Researcher: An aspartate on a loop of our target, the Pseudomonadota protein UPF0310 ENH56_10745, sits between two arginines of the starting minibinder.

The target is MLEEPQFWIGVACRSHVKVGVAGGFCQLGHGKLAPVKRLKRGDGLIYYSPRETLDDRNTVQVFTAIGKVLDDAPYEVEQKPGFCPMRRDVLYLKSEDASIRDLLHKLNFTKGLGSSWGMVFRRSSIQIEREDFARIADCMSTSMTRWE

The starting binder is MDEKEFKKKLKKIKKEAKSPEEALRRGRRLLAQAAYNLSELAKFLNDEQFSEIEKILNKIEKYFRKKGEEEILDIVENVEEFLSEVREEKKKNQ

Modelled complex:
Amino acid sequence: MLEEPQFWIGVACRSHVKVGVAGGFCQLGHGKLAPVKRLKRGDGLIYYSPRETLDDRNTVQVFTAIGKVLDDAPYEVEQKPGFCPMRRDVLYLKSEDASIRDLLHKLNFTKGLGSSWGMVFRRSSIQIEREDFARIADCMSTSMTRWE
Amino acid sequence: MDEKEFKKKLKKIKKEAKSPEEALRRGRRLLAQAAYNLSELAKFLNDEQFSEIEKILNKIEKYFRKKGEEEILDIVENVEEFLSEVREEKKKNQ
């Protein structure tokens, strides 16, 4: 039975997203199983980065990566001694960063939240509608052809 | 990881993989480990070391281009872009 793809936003600082893009993987919720287990092969993933790095208070507030989940199940790696995060394989597409400020009033999951919009990104991952995913992809100069 | 060790691991993947899809998956994950290691080391690298790593990545790119492995080439290109961005950021902070 064919399942329709689901669409997700993951939250991570830009420096962590760039490592994942280079390596073709994602980690969510600081490497926890539950958020990546919910991803299915064929799903869309966009990263939102509130900051450049974990330790830097410099806000960037941009969508930083977009890709398609390639595998069927999470896998564990030992990233460093004592830290064994869960990952998914992701095909990341060529994209440009897009400011969330240009999208807040257009996205179904953020419009109407006013100054409280940031609270939705306190979660490590958020399921969103295809329409919202497509609007973000367009601003990132990326087409939806991988999900047609 | 140096070029010799990388080639050993790649050859082991080719021998052990039960399908082209498994080989690609394991190769992709090997590059993920390299990208993480590079992110940990980047702040300590000088210009010569960046250039040496860029040379190694170019050799890897040529190898996979000859083999027609387009998905692995996309990953290699992403690692090259990552390295270039780290090098650029380091120059701004000097």

How does the rest fit?

Modeller: Every structure and outcome here is computed, with no binder made or assayed. That aspartate is target D89, paired with R28 and R29 on binder helix 2. Binder helix 4 lies along the target helix that carries K18, V19, V21 and A22.

Researcher: Take L41Q, in binder helix 2. The leucine has no steady target contact.

Modeller: The variant ranks higher and becomes the incumbent, our best design so far. Q41 makes no steady contact either, so the effect is probably indirect. Binder Y36 gains packing on target V19 and F25 and a hydrogen bond to Q79, while binder A32, A35 and F82 each lose some packing.

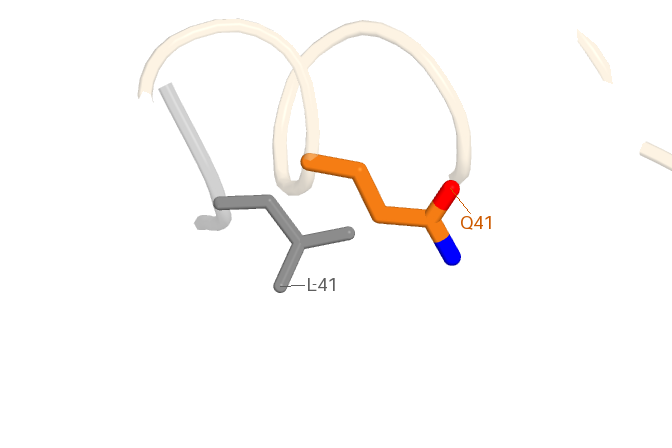
L41Q, with no target residue close enough to draw; close-ups show old side chains gray, new ones orange and target residues blue. Throughout, dashed lines are the polar contacts of just the one model drawn; the text follows the consensus of the predictions, so the two can differ.

Researcher: What about R29Y with A35H, in helix 2? Binder R29 forms salt bridges with target D71 and D89 and lies against Y75; binder A35 grazes target A22 and G23.

Modeller: The modelled interaction gets much weaker, and no reliable pose emerges. Losing the charge that pairs with both aspartates is a plausible cause, though the bulkier histidine could contribute.

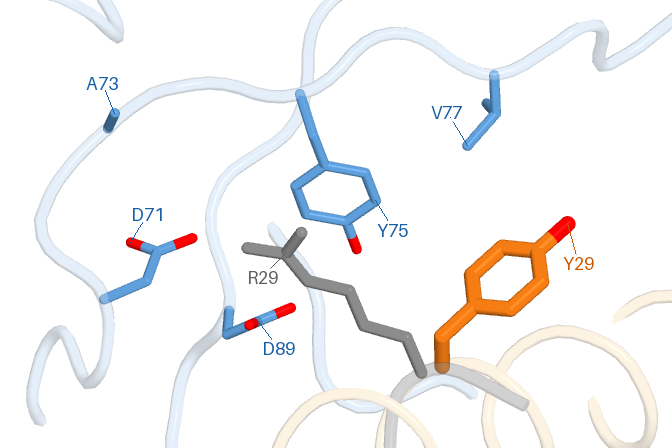
R29Y overlaid on the earlier design's pose, near target D71, Y75 and D89.

Researcher: And A32G, where the helix 2 alanine just brushes target G23?

Modeller: That is predicted to improve binding, and it joins the incumbent. Glycine still only brushes G23, and binder E71 loses packing on target L70. The contacts don't explain the gain.

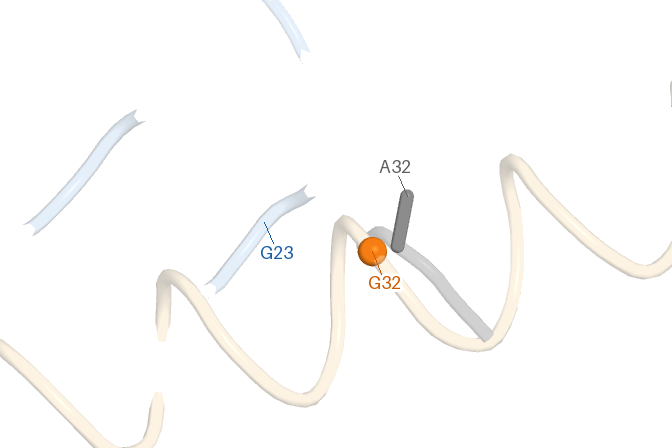
A32G beside target G23.

Researcher: Binder Y36, in helix 2, rests on target V19 and Q79. What does Y36R do?

Modeller: It ranks far lower. Arginine keeps Q79, loses V19 and comes close to target R87. Charge repulsion and lost nonpolar packing probably both hurt.

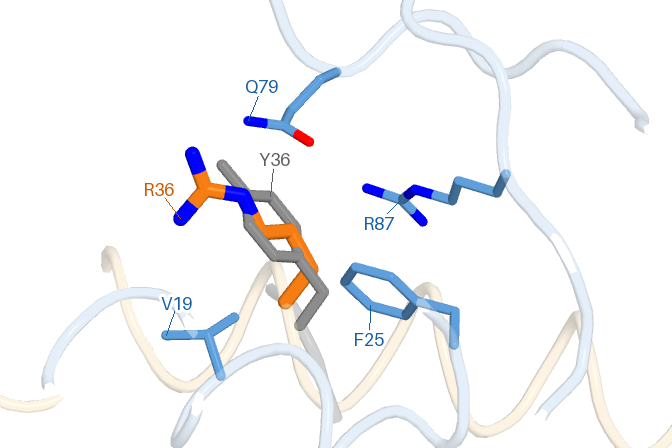
Y36R among target V19, F25, Q79 and R87.

Researcher: In helix 4, binder F82 sits against target A22. How does F82W fare?

Modeller: It is expected to reduce affinity, so phenylalanine stays. Tryptophan also sits against A22; perhaps its larger double ring fits less well without adding a partner.

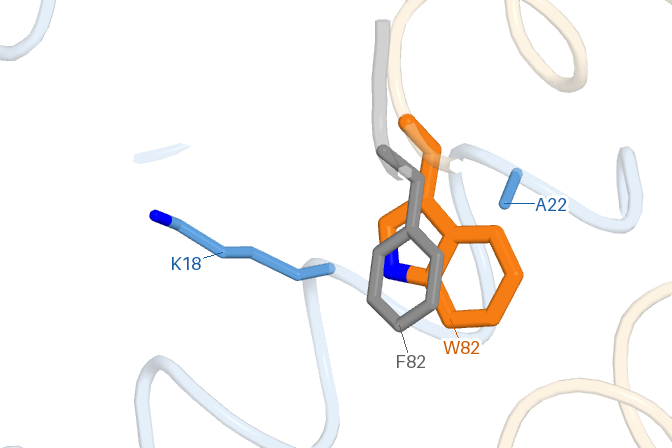
F82W near target K18 and A22.

Researcher: Suppose we pair Y36H with E71M. Binder Y36 contacts target V19 and Q79, while binder E71, in helix 4, skims target L70 and L91.

Modeller: The pair is predicted to impair binding sharply. H36 keeps both partners and hydrogen-bonds to Q79; M71 has no steady contact. These changes hardly explain so large a drop, and neither substitution can be singled out.

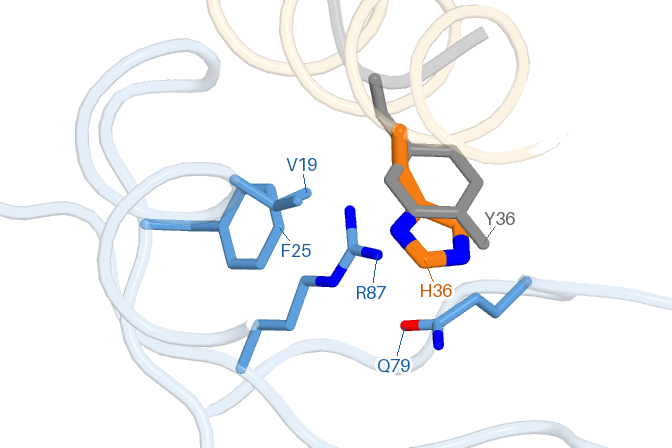
Y36H among target V19, F25, Q79 and R87.

Researcher: What of R29K? The binder's arginine bridges target D71 and D89 and leans on Y75.

Modeller: The variant ranks far lower, with no dependable pose. Positive charge alone seems insufficient. Arginine's broad, flat guanidinium can engage two carboxylates more readily than lysine's single amino group.

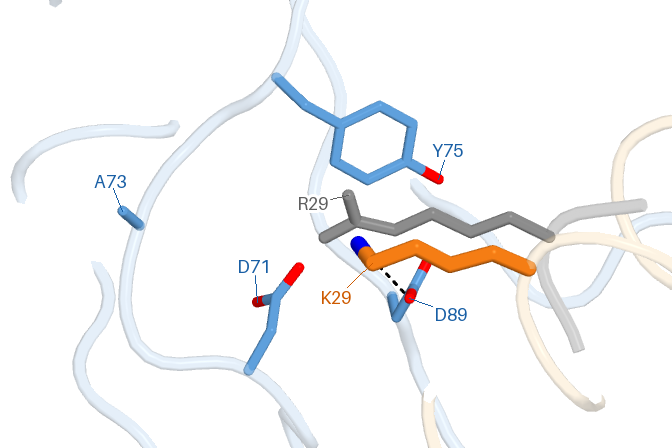
R29K with target D71, Y75 and D89.

Researcher: How about I75A in binder helix 4? The isoleucine only just reaches target A22.

Modeller: The modelled interaction gets weaker. Alanine also just reaches A22, but binder Y36 loses its packing on target V19. Isoleucine's bulk may help seat the neighbouring helix.

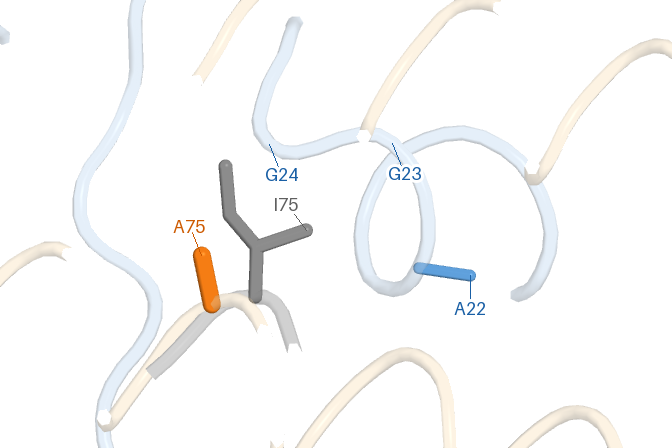
I75A beside target A22, G23 and G24.

Researcher: In the incumbent, binder R28 hydrogen-bonds to the backbone of target G24 and V90 and lies against L70. What happens with R28Y?

Modeller: Predicted affinity falls steeply, and the binder has no well-defined pose. Arginine can donate hydrogen bonds to several backbone carbonyls at once, which a rigid ring with one hydroxyl probably cannot replace.

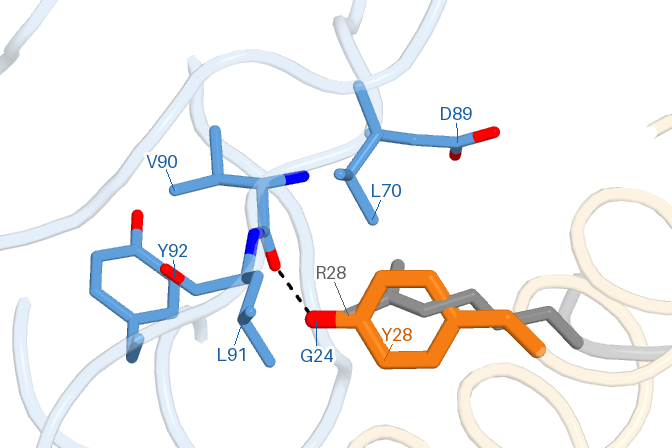
R28Y near target G24, L70, D89 and V90.

Researcher: Consider E71N with F82Y, both in helix 4. Binder E71 skims target L70 and L91, and binder F82 rests on target A22.

Modeller: This variant ranks far higher, and both substitutions are carried forward. N71 skims the same leucines, Y82 now lies against target K18 and V19, and binder E21 gains a salt bridge with target R41. Shedding a charge beside leucines may help, as may the ring's new seat, but their shares can't be separated.

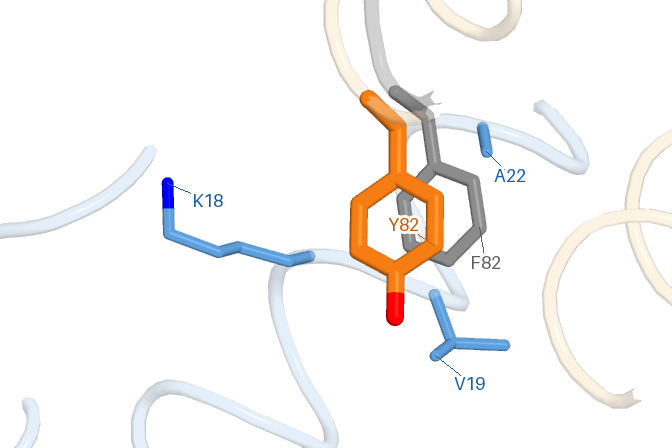
F82Y with target K18, V19 and A22.

Researcher: And R29K on this incumbent, where binder R29 still engages target D71, D89 and Y75?

Modeller: It is predicted to impair binding severely. Lysine holds Y75 and D89 but misses D71, and the bridge from binder E21 to target R41 disappears. That supports the idea that arginine is needed to span both aspartates.

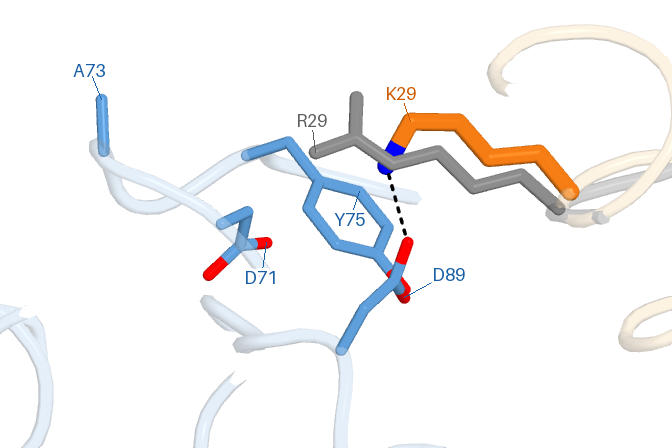
R29K among target D71, Y75 and D89.

Researcher: What about N46S with V79G? Binder N46, in a loop, has no steady target contact; binder V79, in helix 4, presses on target A22.

Modeller: The modelled interaction gets far weaker. S46 also lacks steady contact, and G79 scarcely reaches A22. Binder Y82 picks up A22, while binder Q33 loses its hydrogen bond to target R87. Glycine may leave a gap and loosen the helix, though the serine could matter too.

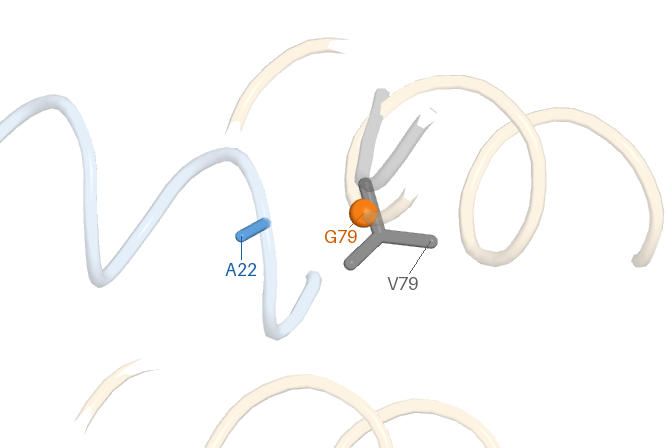
V79G opposite target A22.

Researcher: Take D74S and V76I in helix 4. Binder D74 lies against target L91, and binder V76 has no steady target contact.

Modeller: Together they are expected to enhance affinity, and both enter the incumbent. S74 hydrogen-bonds to the backbone of target Y92, while I76 makes no steady contact. A small neutral hydroxyl plausibly suits this strand better than a carboxylate beside leucine, but the isoleucine may help indirectly.

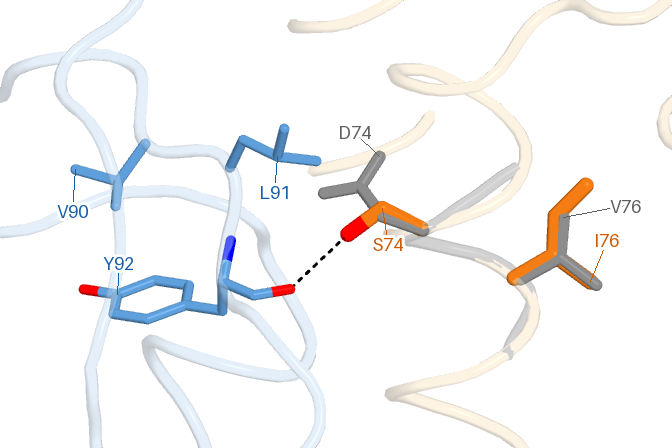
D74S and V76I, with target V90, L91 and Y92.

Researcher: How does K59E fare with V79G? Binder K59, in helix 3, has no steady target contact, and binder V79 still meets target A22.

Modeller: The variant ranks far lower. E59 makes no steady contact, and G79 again hardly reaches A22. Two large drops sharing V79G point to the missing valine, although that substitution never appears alone.

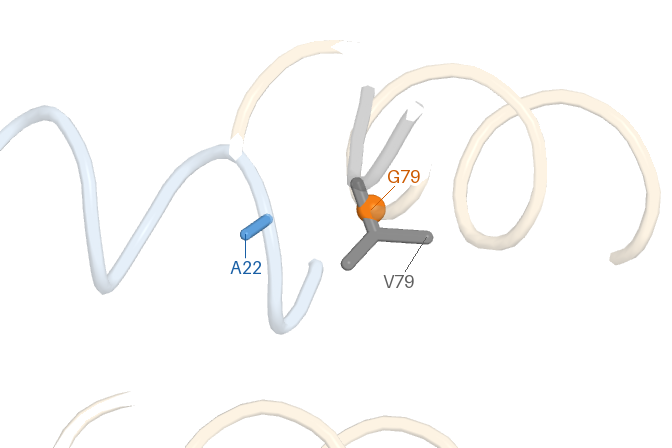
V79G beside target A22.

Researcher: And Q33A with A34I, in helix 2? Binder Q33 hydrogen-bonds to target R87; binder A34 has no steady target contact.

Modeller: They are expected to reduce affinity greatly. Neither new residue contacts the target steadily. Binder R28 loses target L70 and V90, and binder R29 loses target D71, while binder A35, N78 and Y82 gain packing on target A22. The binder seems to shift, through the lost hydrogen bond, the added bulk or both.

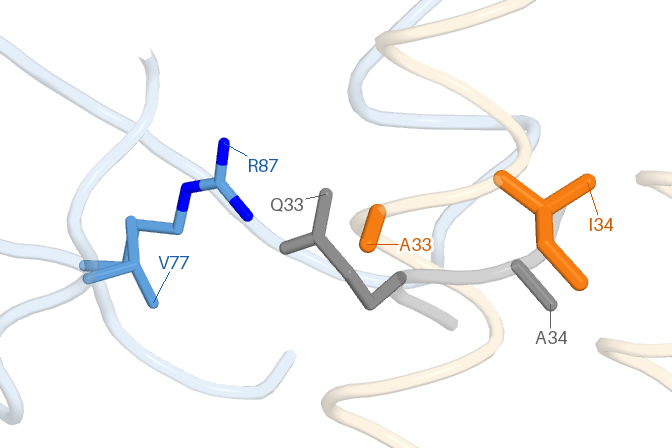
Q33A and A34I, with target V77 and R87.

Researcher: Which design comes out best?

Modeller: The one carrying L41Q, A32G, E71N, D74S, V76I and F82Y. It ranks far higher than the start, with a confidently predicted interface.

Its sequence is MDEKEFKKKLKKIKKEAKSPEEALRRGRRLLGQAAYNLSEQAKFLNDEQFSEIEKILNKIEKYFRKKGEENILSIIENVEEYLSEVREEKKKNQ

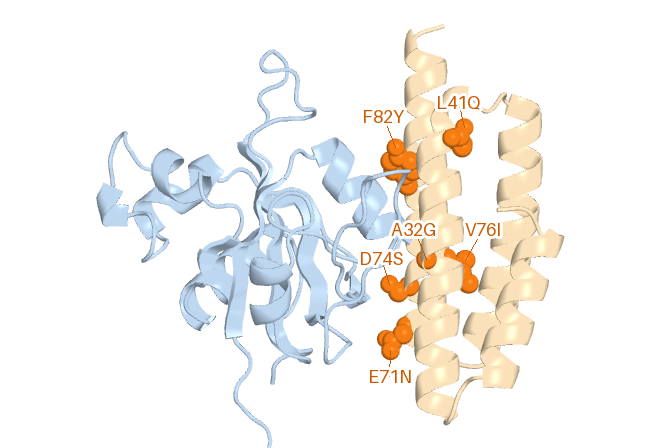
The final complex, target pale blue and binder pale orange, with side chains that differ from the start as orange spheres.

Researcher: What does this target want from a binder?

Modeller: On binder helix 2, the predictions favor two arginines: R28 for the backbone of target G24 and V90, and R29 for target D71, D89 and Y75. They also favor glycine at 32, a hydrogen-bonding Q33 facing target R87, and Y36 across target V19, F25 and Q79.

On helix 4, they favor nonpolar I75 and V79 against target A22 to G24, and Y82 against target K18 and V19. The best design also has neutral polar N71 and S74 by target L70 and Y92, with binder E70 and E85 pairing with target R146 and K18.

They argue against lysine at binder position 29, tyrosine in place of either arginine, positive charge at 36, tryptophan at 82, and trimming 75 or, probably, 79.